# Substitutions in a minibinder against an NlpC/P60 domain-containing protein

The target is an NlpC/P60 domain-containing protein from Staphylococcaceae.

Target sequence: MEQRQAEQEAAEQQQAEQAQTQQVSTGGNAASVAHSVAAGKSYVYGGNSATAVDCSAFAQQFMKAYKGKSLPRTAAAQMSAGTQVSNPQPGDLVFFNGGSHVGVYIGNGQMVDALNPSAGVGQRSVSYVHGTVDGYFRY

Starting minibinder sequence: MHISKDEINRMANELVPKGKFDELEKLAYQGKKFEAIRLIKDNMPDVSVDDIKDFLHNMFGLD

A model of the two together, with the target as the first chain:
């Protein structure tokens, strides 16, 4: 086996580790967990499985992975169960449109959420969602 | 809820390839109920207005 190929593979692994470390630094552990929970999932209304989620099911899966906490099934119930905060931090939940939608805040105006069948599950700006932000809630 | 979760998903997934879902979501979250109903009816004319209202209520909380 050529030594050059082994050195190139090590460099590529180091670059991947640096990118993952940077991602954790910009959103902390919350961002890393949110992306891990989001990976490979599709939006399905009423979904709550390893492959298909709606917004509040995604929040449930995130909070179980992130803090080991079990949230209620609906976004409205999740909002009622949280403590509203004025200085949101990564790992808080953000609610929209009278508790009709929920996302996982990861800092810098960004969230990870299961938005709808068209936009899917992933990272987007909090401002992407049409309508109004109800606020940020900590658990 | 009158319509099933399967029917809600069928309607949502039909709207995705028509390119109308983002506009629908905008109308719904702006509270423009009649405009949202009209958009769905124009794109799915065989779906009853009552089923469209149930869809909007369940997908967006629009009453």
């Amino acid at each position: 086996m050529e030594q050059r190929q082994a050195e190139q593979e090590a460099a590529e692994q180091q670059q991947a580790e640096q990118a993952q470390t940077q991602q954790v630094s910009t959103g902390g552990n919350a961002a890393s967990v949110a992306h891990s929970v989001a990976a490979g999932k599709s939006y399905v209304y009423g979904g709550n499985s390893a492959t298909a989620v709606d917004c509040s099911a995604f929040a449930q899966q995130f909070m179980k992975a992130y803090k080991g906490k079990s949230l209620p099934r609906t976004a409205a119930a999740q909002m009622s169960a949280g403590t509203q905060v004025s200085n949101p931090q990564p790992g808080d939940l953000v609610f929209f449109n009278g508790g009709s939608h929920v996302g996982v805040y990861i800092g810098n105006g960004q969230m990870v959420d299961a938005l709808n069948p068209s936009a899917g599950v992933g990272q987007r700006s909090v401002s992407y969602v049409h309508g109004t932000v109800d606020g940020y809630f900590r658990y | 809820m009158h319509i099933s979760k399967d029917e809600i998903n069928r309607m949502a997934n039909e709207l995705v390839p028509k390119g109308k879902f983002d506009e629908l979501e905008k109308l719904a979250y702006q509270g423009k109920k009649f405009e949202a109903i009209r958009l769905i009816k124009d794109n799915m004319p065989d779906v009853s207005v009552d089923d469209i209202k149930d869809f909007l209520h369940n997908m967006f909380g629009l009453d």

All structures here are predicted, and every verdict on binding is computed from their interfaces rather than measured.

## Candidate 1: D63Q

D63Q is predicted to be beneficial relative to the starting design. This is the binder's last residue, in a loop, and neither aspartate nor glutamine keeps in touch with the target. The substitution removes a negative charge, but the contacts do not explain the gain. This candidate becomes the reference, the best design so far, on which the next is built.

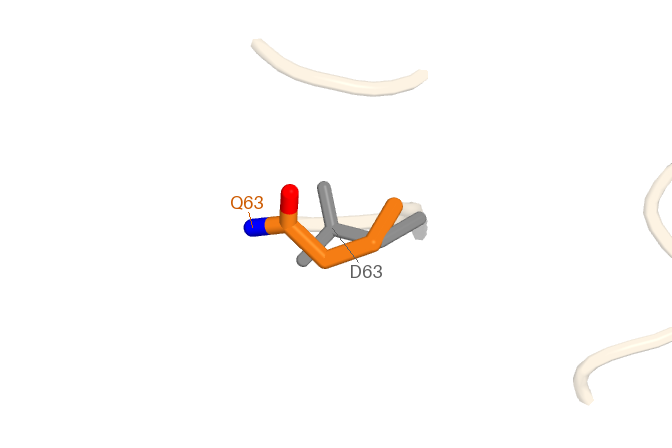
D63Q, with the old side chain gray and the new one orange; target residues, blue in these close-ups, are too distant to appear here. The close-ups each come from a single predicted structure, whose polar contacts are dashed; a bond that most other predictions lack is treated as absent in the text.

## Candidate 2: F21S

F21S scores far below the reference. In the binder's second helix, F21 rests against N116, P117 and S118 of a target loop. With serine there, the prediction cannot place the binder reliably. A small polar side chain probably cannot replace the broad surface that the aromatic ring offers this loop, so F21 stays.

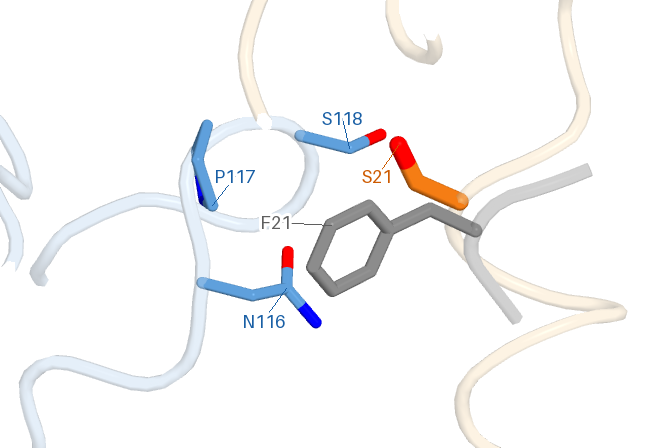
F21S beside target residues N116, P117 and S118.

## Candidate 3: K26L

K26L comes out behind in the prediction and is dropped. Lysine in helix 2 lies against target H130, which leucine only grazes. Binder D22 also loses its hydrogen bond and packing with H130, bonding to target S118 instead. Binder Y29 trades target N97 for G131, and binder M59 picks up target P117. These new contacts apparently do not compensate, suggesting that the long, flexible lysine suits H130 better than a shorter, branched side chain.

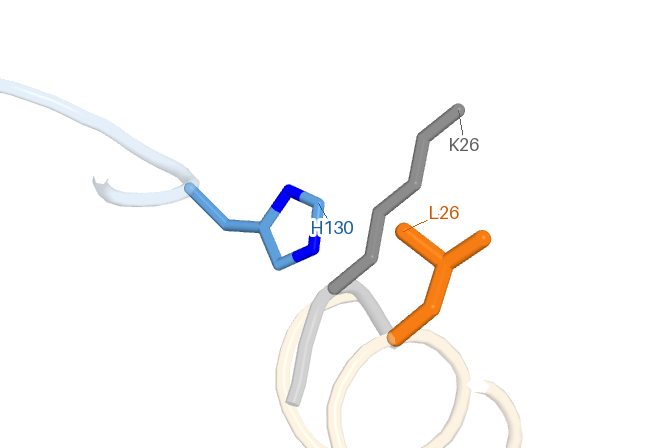
K26L next to target H130.

## Candidate 4: E25D

The substitution E25D is predicted to be deleterious. From helix 2, glutamate hydrogen-bonds to target N116 and leans on target H130. Aspartate, one carbon shorter, bonds to H130 instead, while binder D22 loses its hold on that histidine. Binder Y29 and M59 shift their contacts as in the previous candidate. Since the charge is unchanged, the likely issue is the reach needed for N116. The reference keeps E25.

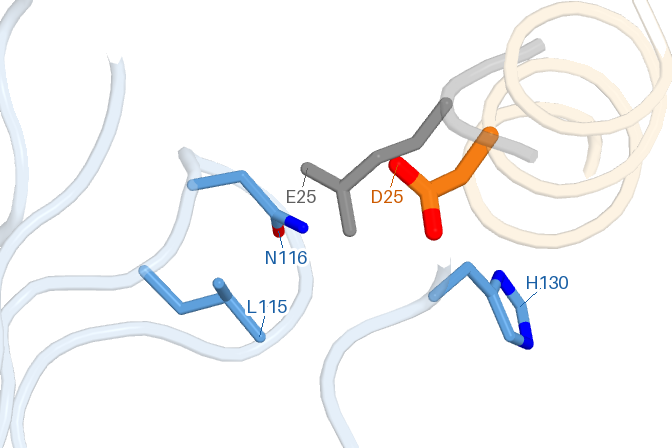
E25D with target residues L115, N116 and H130.

## Candidate 5: F21G

F21G is predicted to be strongly harmful and is set aside. Glycine removes the whole side chain that covered target N116, P117 and S118, and no dependable binding arrangement remains. Glycine can also destabilize a helix, but serine fares similarly here, so the missing ring is the simpler explanation for both.

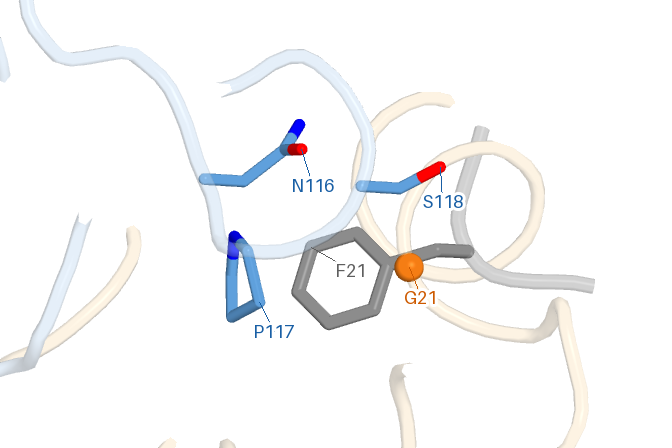
F21G alongside N116, P117 and S118 of the target.

## Candidate 6: A12V

With A12V, the design falls far behind in the prediction. Alanine in helix 1 sits against target P117, whereas the valine variant has no well-defined position on the target. Valine is bulkier and less comfortable in a helix, so it may crowd a tight spot or disturb the binder's fold. Alanine is retained.

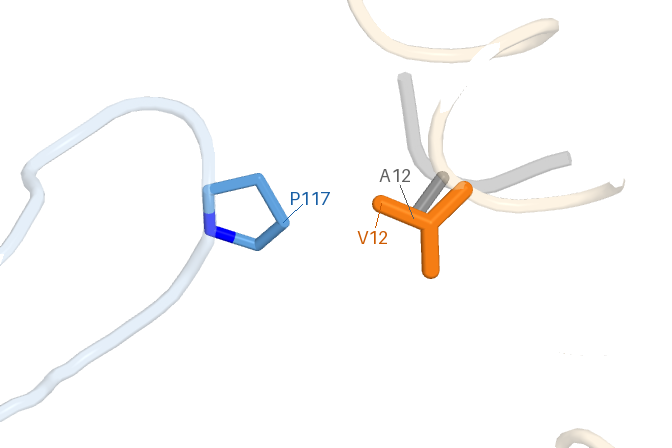
A12V near target P117.

## Candidate 7: D22E

D22E scores above the reference and is carried forward. Aspartate in helix 2 hydrogen-bonds to target H130 and packs against it, while glutamate merely brushes target Y128 and H130. Binder E25 also stops packing against H130. The contacts therefore do not account for the gain, a reminder that losing a modelled hydrogen bond need not make a design worse.

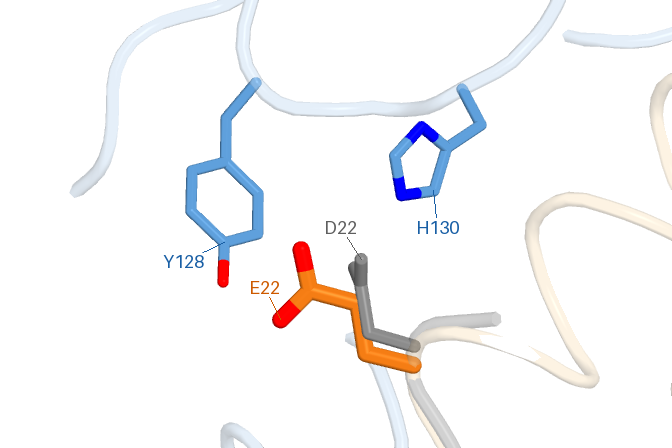
D22E with target residues Y128 and H130.

## Candidate 8: V16L

V16L is predicted to be strongly deleterious, so valine stays. V16, in helix 1, nestles against target P117 and S118, on the same loop that binder F21 covers. With leucine, the binder's placement becomes uncertain. Both residues are hydrophobic, which suggests that the trouble lies in leucine's greater size or different shape.

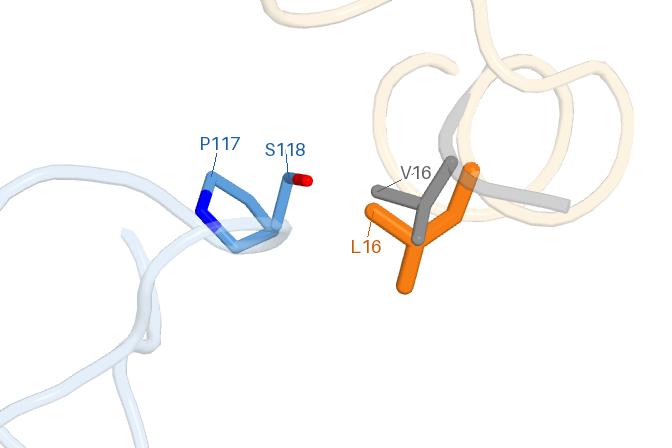
V16L beside target P117 and S118.

## Candidate 9: Q30S and L62V

Together, Q30S and L62V come out ahead in the prediction, and both enter the reference. Binder position 30 is in helix 2 and position 62 is in the terminal loop. Each side chain gets smaller, and neither has a lasting target contact before or after. The contacts offer no explanation, and the effects of the two substitutions cannot be separated.

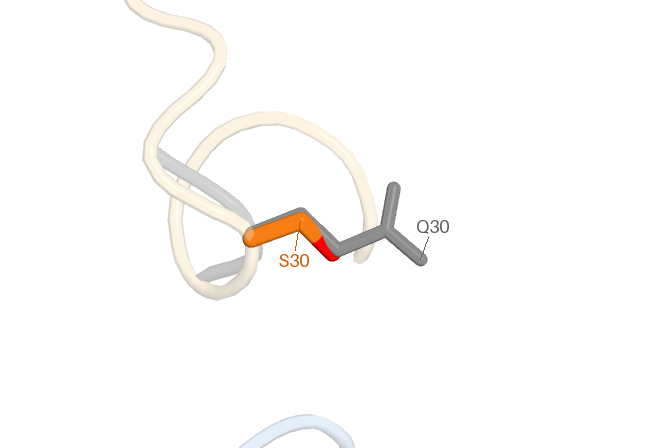
Q30S, with no target residue near enough to be drawn.

## Candidate 10: N13Y

N13Y scores below the reference and is not kept. Asparagine in helix 1 hardly reaches target P117. Tyrosine packs against that proline and hydrogen-bonds to the backbone of target Y43, and binder E25 regains its packing with target H130. The richer contacts do not explain the decline, although fitting in a large ring may carry a cost that they do not reveal.

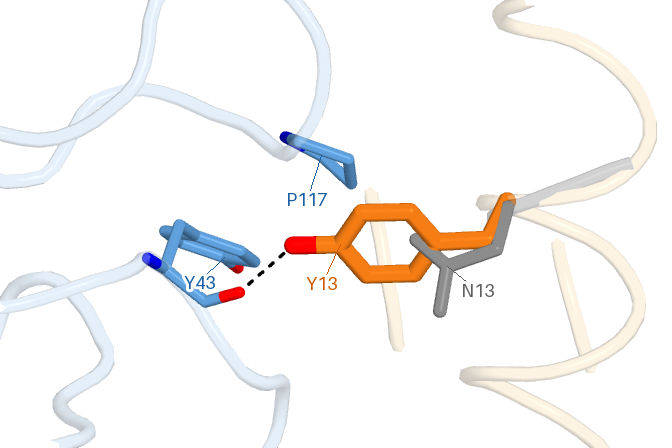
N13Y with target residues Y43 and P117.

## Candidate 11: N9H and V16H

The pair N9H and V16H is predicted to be very harmful, and neither is adopted. Both positions lie in helix 1. N9 packs against target Y45 and hydrogen-bonds to its backbone, while V16 meets target P117 and S118. With two histidines, no trustworthy complex emerges. The bulkier rings could spoil either site, and this candidate cannot show which matters more.

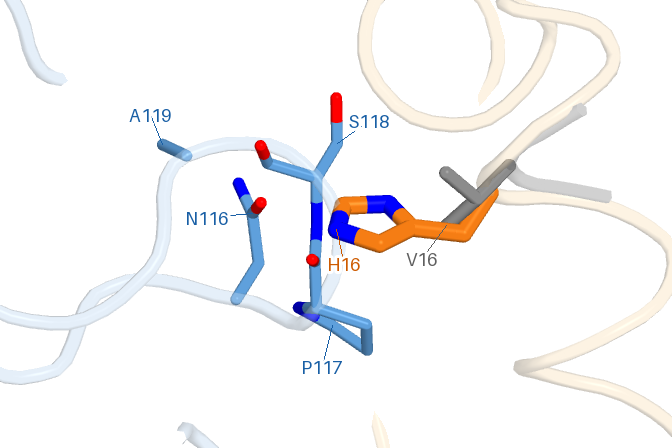
V16H, with the variant laid onto the earlier design's pose, near target N116, P117, S118 and A119.

## Candidate 12: V16Q and F21Q

Combining V16Q with F21Q puts the design far behind in the prediction, leaving the reference unchanged. The binder's valine and phenylalanine form a nonpolar patch over target P117 and S118, with the ring also reaching N116. Two glutamines leave the binder without a settled placement. Polar amides are plausibly poor partners for the proline ring, though the loss cannot be assigned to either substitution alone.

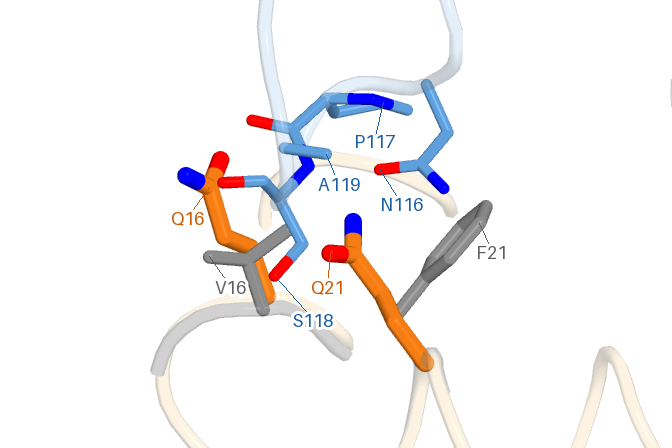
F21Q and V16Q, with the variant laid onto the earlier design's pose, beside target N116, P117, S118 and A119.

## Candidate 13: E22Q

E22Q is predicted to be harmful, and glutamate remains. In helix 2, E22 makes only glancing contact with target H130, and glutamine touches target Y128 and H130 just as lightly, so the contacts say little. Glutamate outranks both the shorter aspartate and the uncharged glutamine, which hints that length and negative charge both matter here.

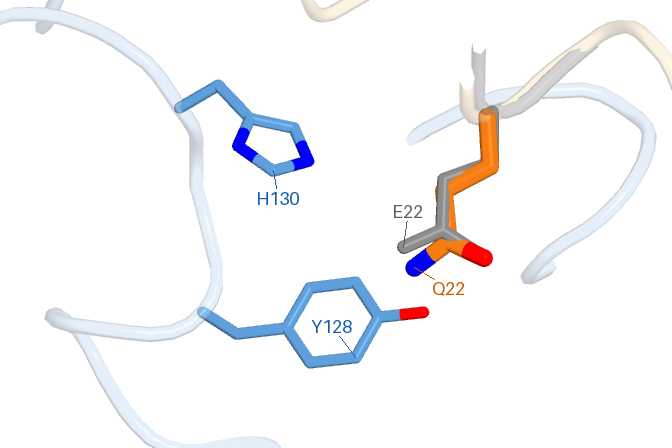
E22Q near target Y128 and H130.

## Candidate 14: P17K

P17K is predicted to be helpful and joins the reference. Neither proline nor lysine at this helix 1 position engages the target consistently, so direct contacts give no reason. Proline lacks the backbone amide hydrogen used in helical bonding and restricts the chain, so replacing it might let neighbouring binder V16 sit more favorably.

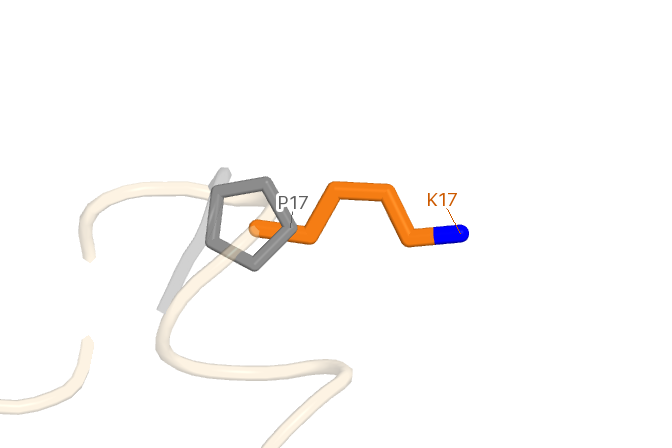
P17K, with no target residue close enough to be shown.

## Candidate 15: V16I

V16I scores far below the reference and is discarded. Isoleucine still lies against target P117 and S118, as valine does, so the contact partners alone do not explain the drop. It keeps valine's branching and adds just one carbon. Taken with the leucine result, this suggests that binder position 16 has very little spare room.

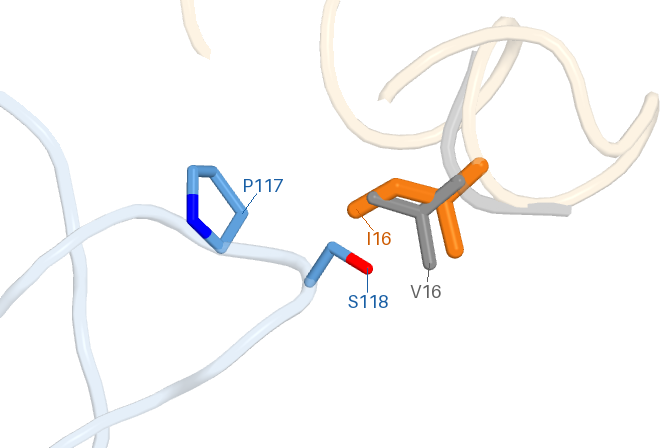
V16I against target residues P117 and S118.

## Candidate 16: F60N

F60N comes out far behind in the prediction, so phenylalanine is kept. In helix 4, F60 hydrogen-bonds through its backbone to target S100, which asparagine scarcely touches. Binder K5 loses target G46 and binder K26 loses target H130, while binder A12 gains packing with target P117. Asparagine has the same backbone atoms, so the ring probably acts indirectly, perhaps by holding the helices in position.

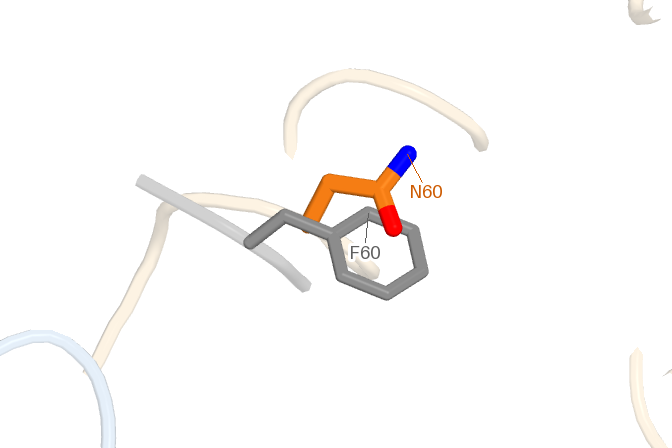
F60N, with no target residue within drawing distance.

## Candidate 17: N9G and E22D

N9G with E22D is predicted to be strongly deleterious, and both are left out. In the reference, binder N9 bonds to the backbone of target Y45 and packs against that residue, while binder E22 skims target Y128 and H130. The variant cannot be placed with confidence. Earlier designs keep a defined interface with D22, so suspicion falls on losing the N9 side chain, but N9G is never tested alone.

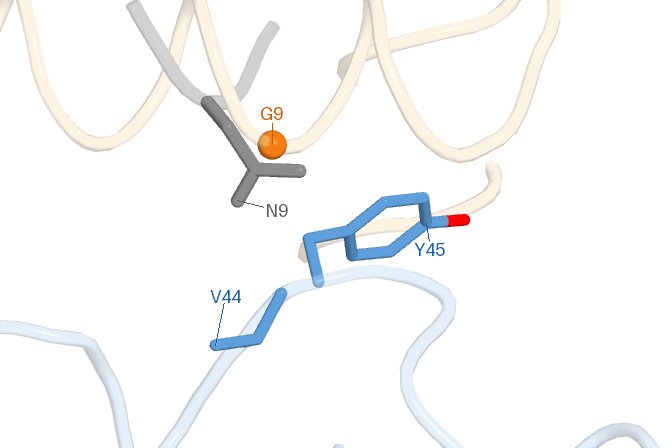
N9G beside target V44 and Y45.

## The resulting design and what the predictions favor

The best design is candidate 14, which carries P17K, D22E, Q30S, L62V and D63Q. It scores far above the start, and its interface is predicted with confidence.

Final sequence: MHISKDEINRMANELVKKGKFEELEKLAYSGKKFEAIRLIKDNMPDVSVDDIKDFLHNMFGVQ

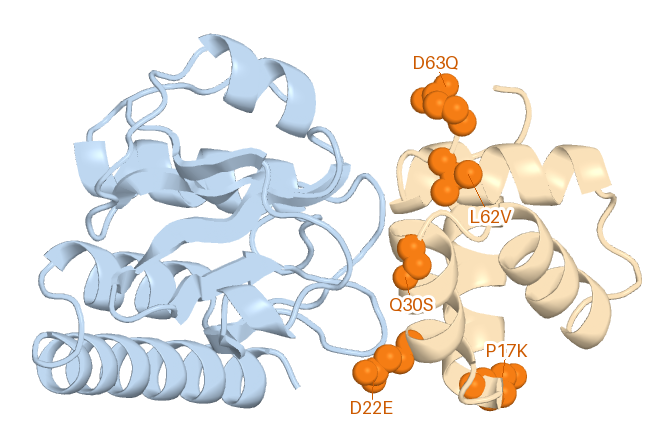
The whole final complex, with the target pale blue, the binder pale orange and the side chains that differ from the start as orange spheres.

The predictions favor a closely fitted nonpolar patch against the target's N116 to S118 loop, with an aromatic ring at binder position 21, valine at 16 and a small alanine at 12. Target Y45 is surrounded by binder K5, I8, N9, N58 and M59, with the two asparagines supplying hydrogen bonds. Support for this group is mainly structural, since only N9 is varied, and never alone.

Along binder helix 2, longer charged side chains are favored: E25 to reach target N116, K26 to lie against target H130, and E22 nearby. Binder Y29, which is never varied, packs against target N97 and H130. At binder position 60, whose backbone bonds to target S100, phenylalanine is much preferred to asparagine.

The predicted gains come from positions that end up with little or no target contact. At the interface itself, the predictions argue against removing the rings at binder positions 21 and 60, enlarging 12, 13 or 16, and shortening 25 or 26.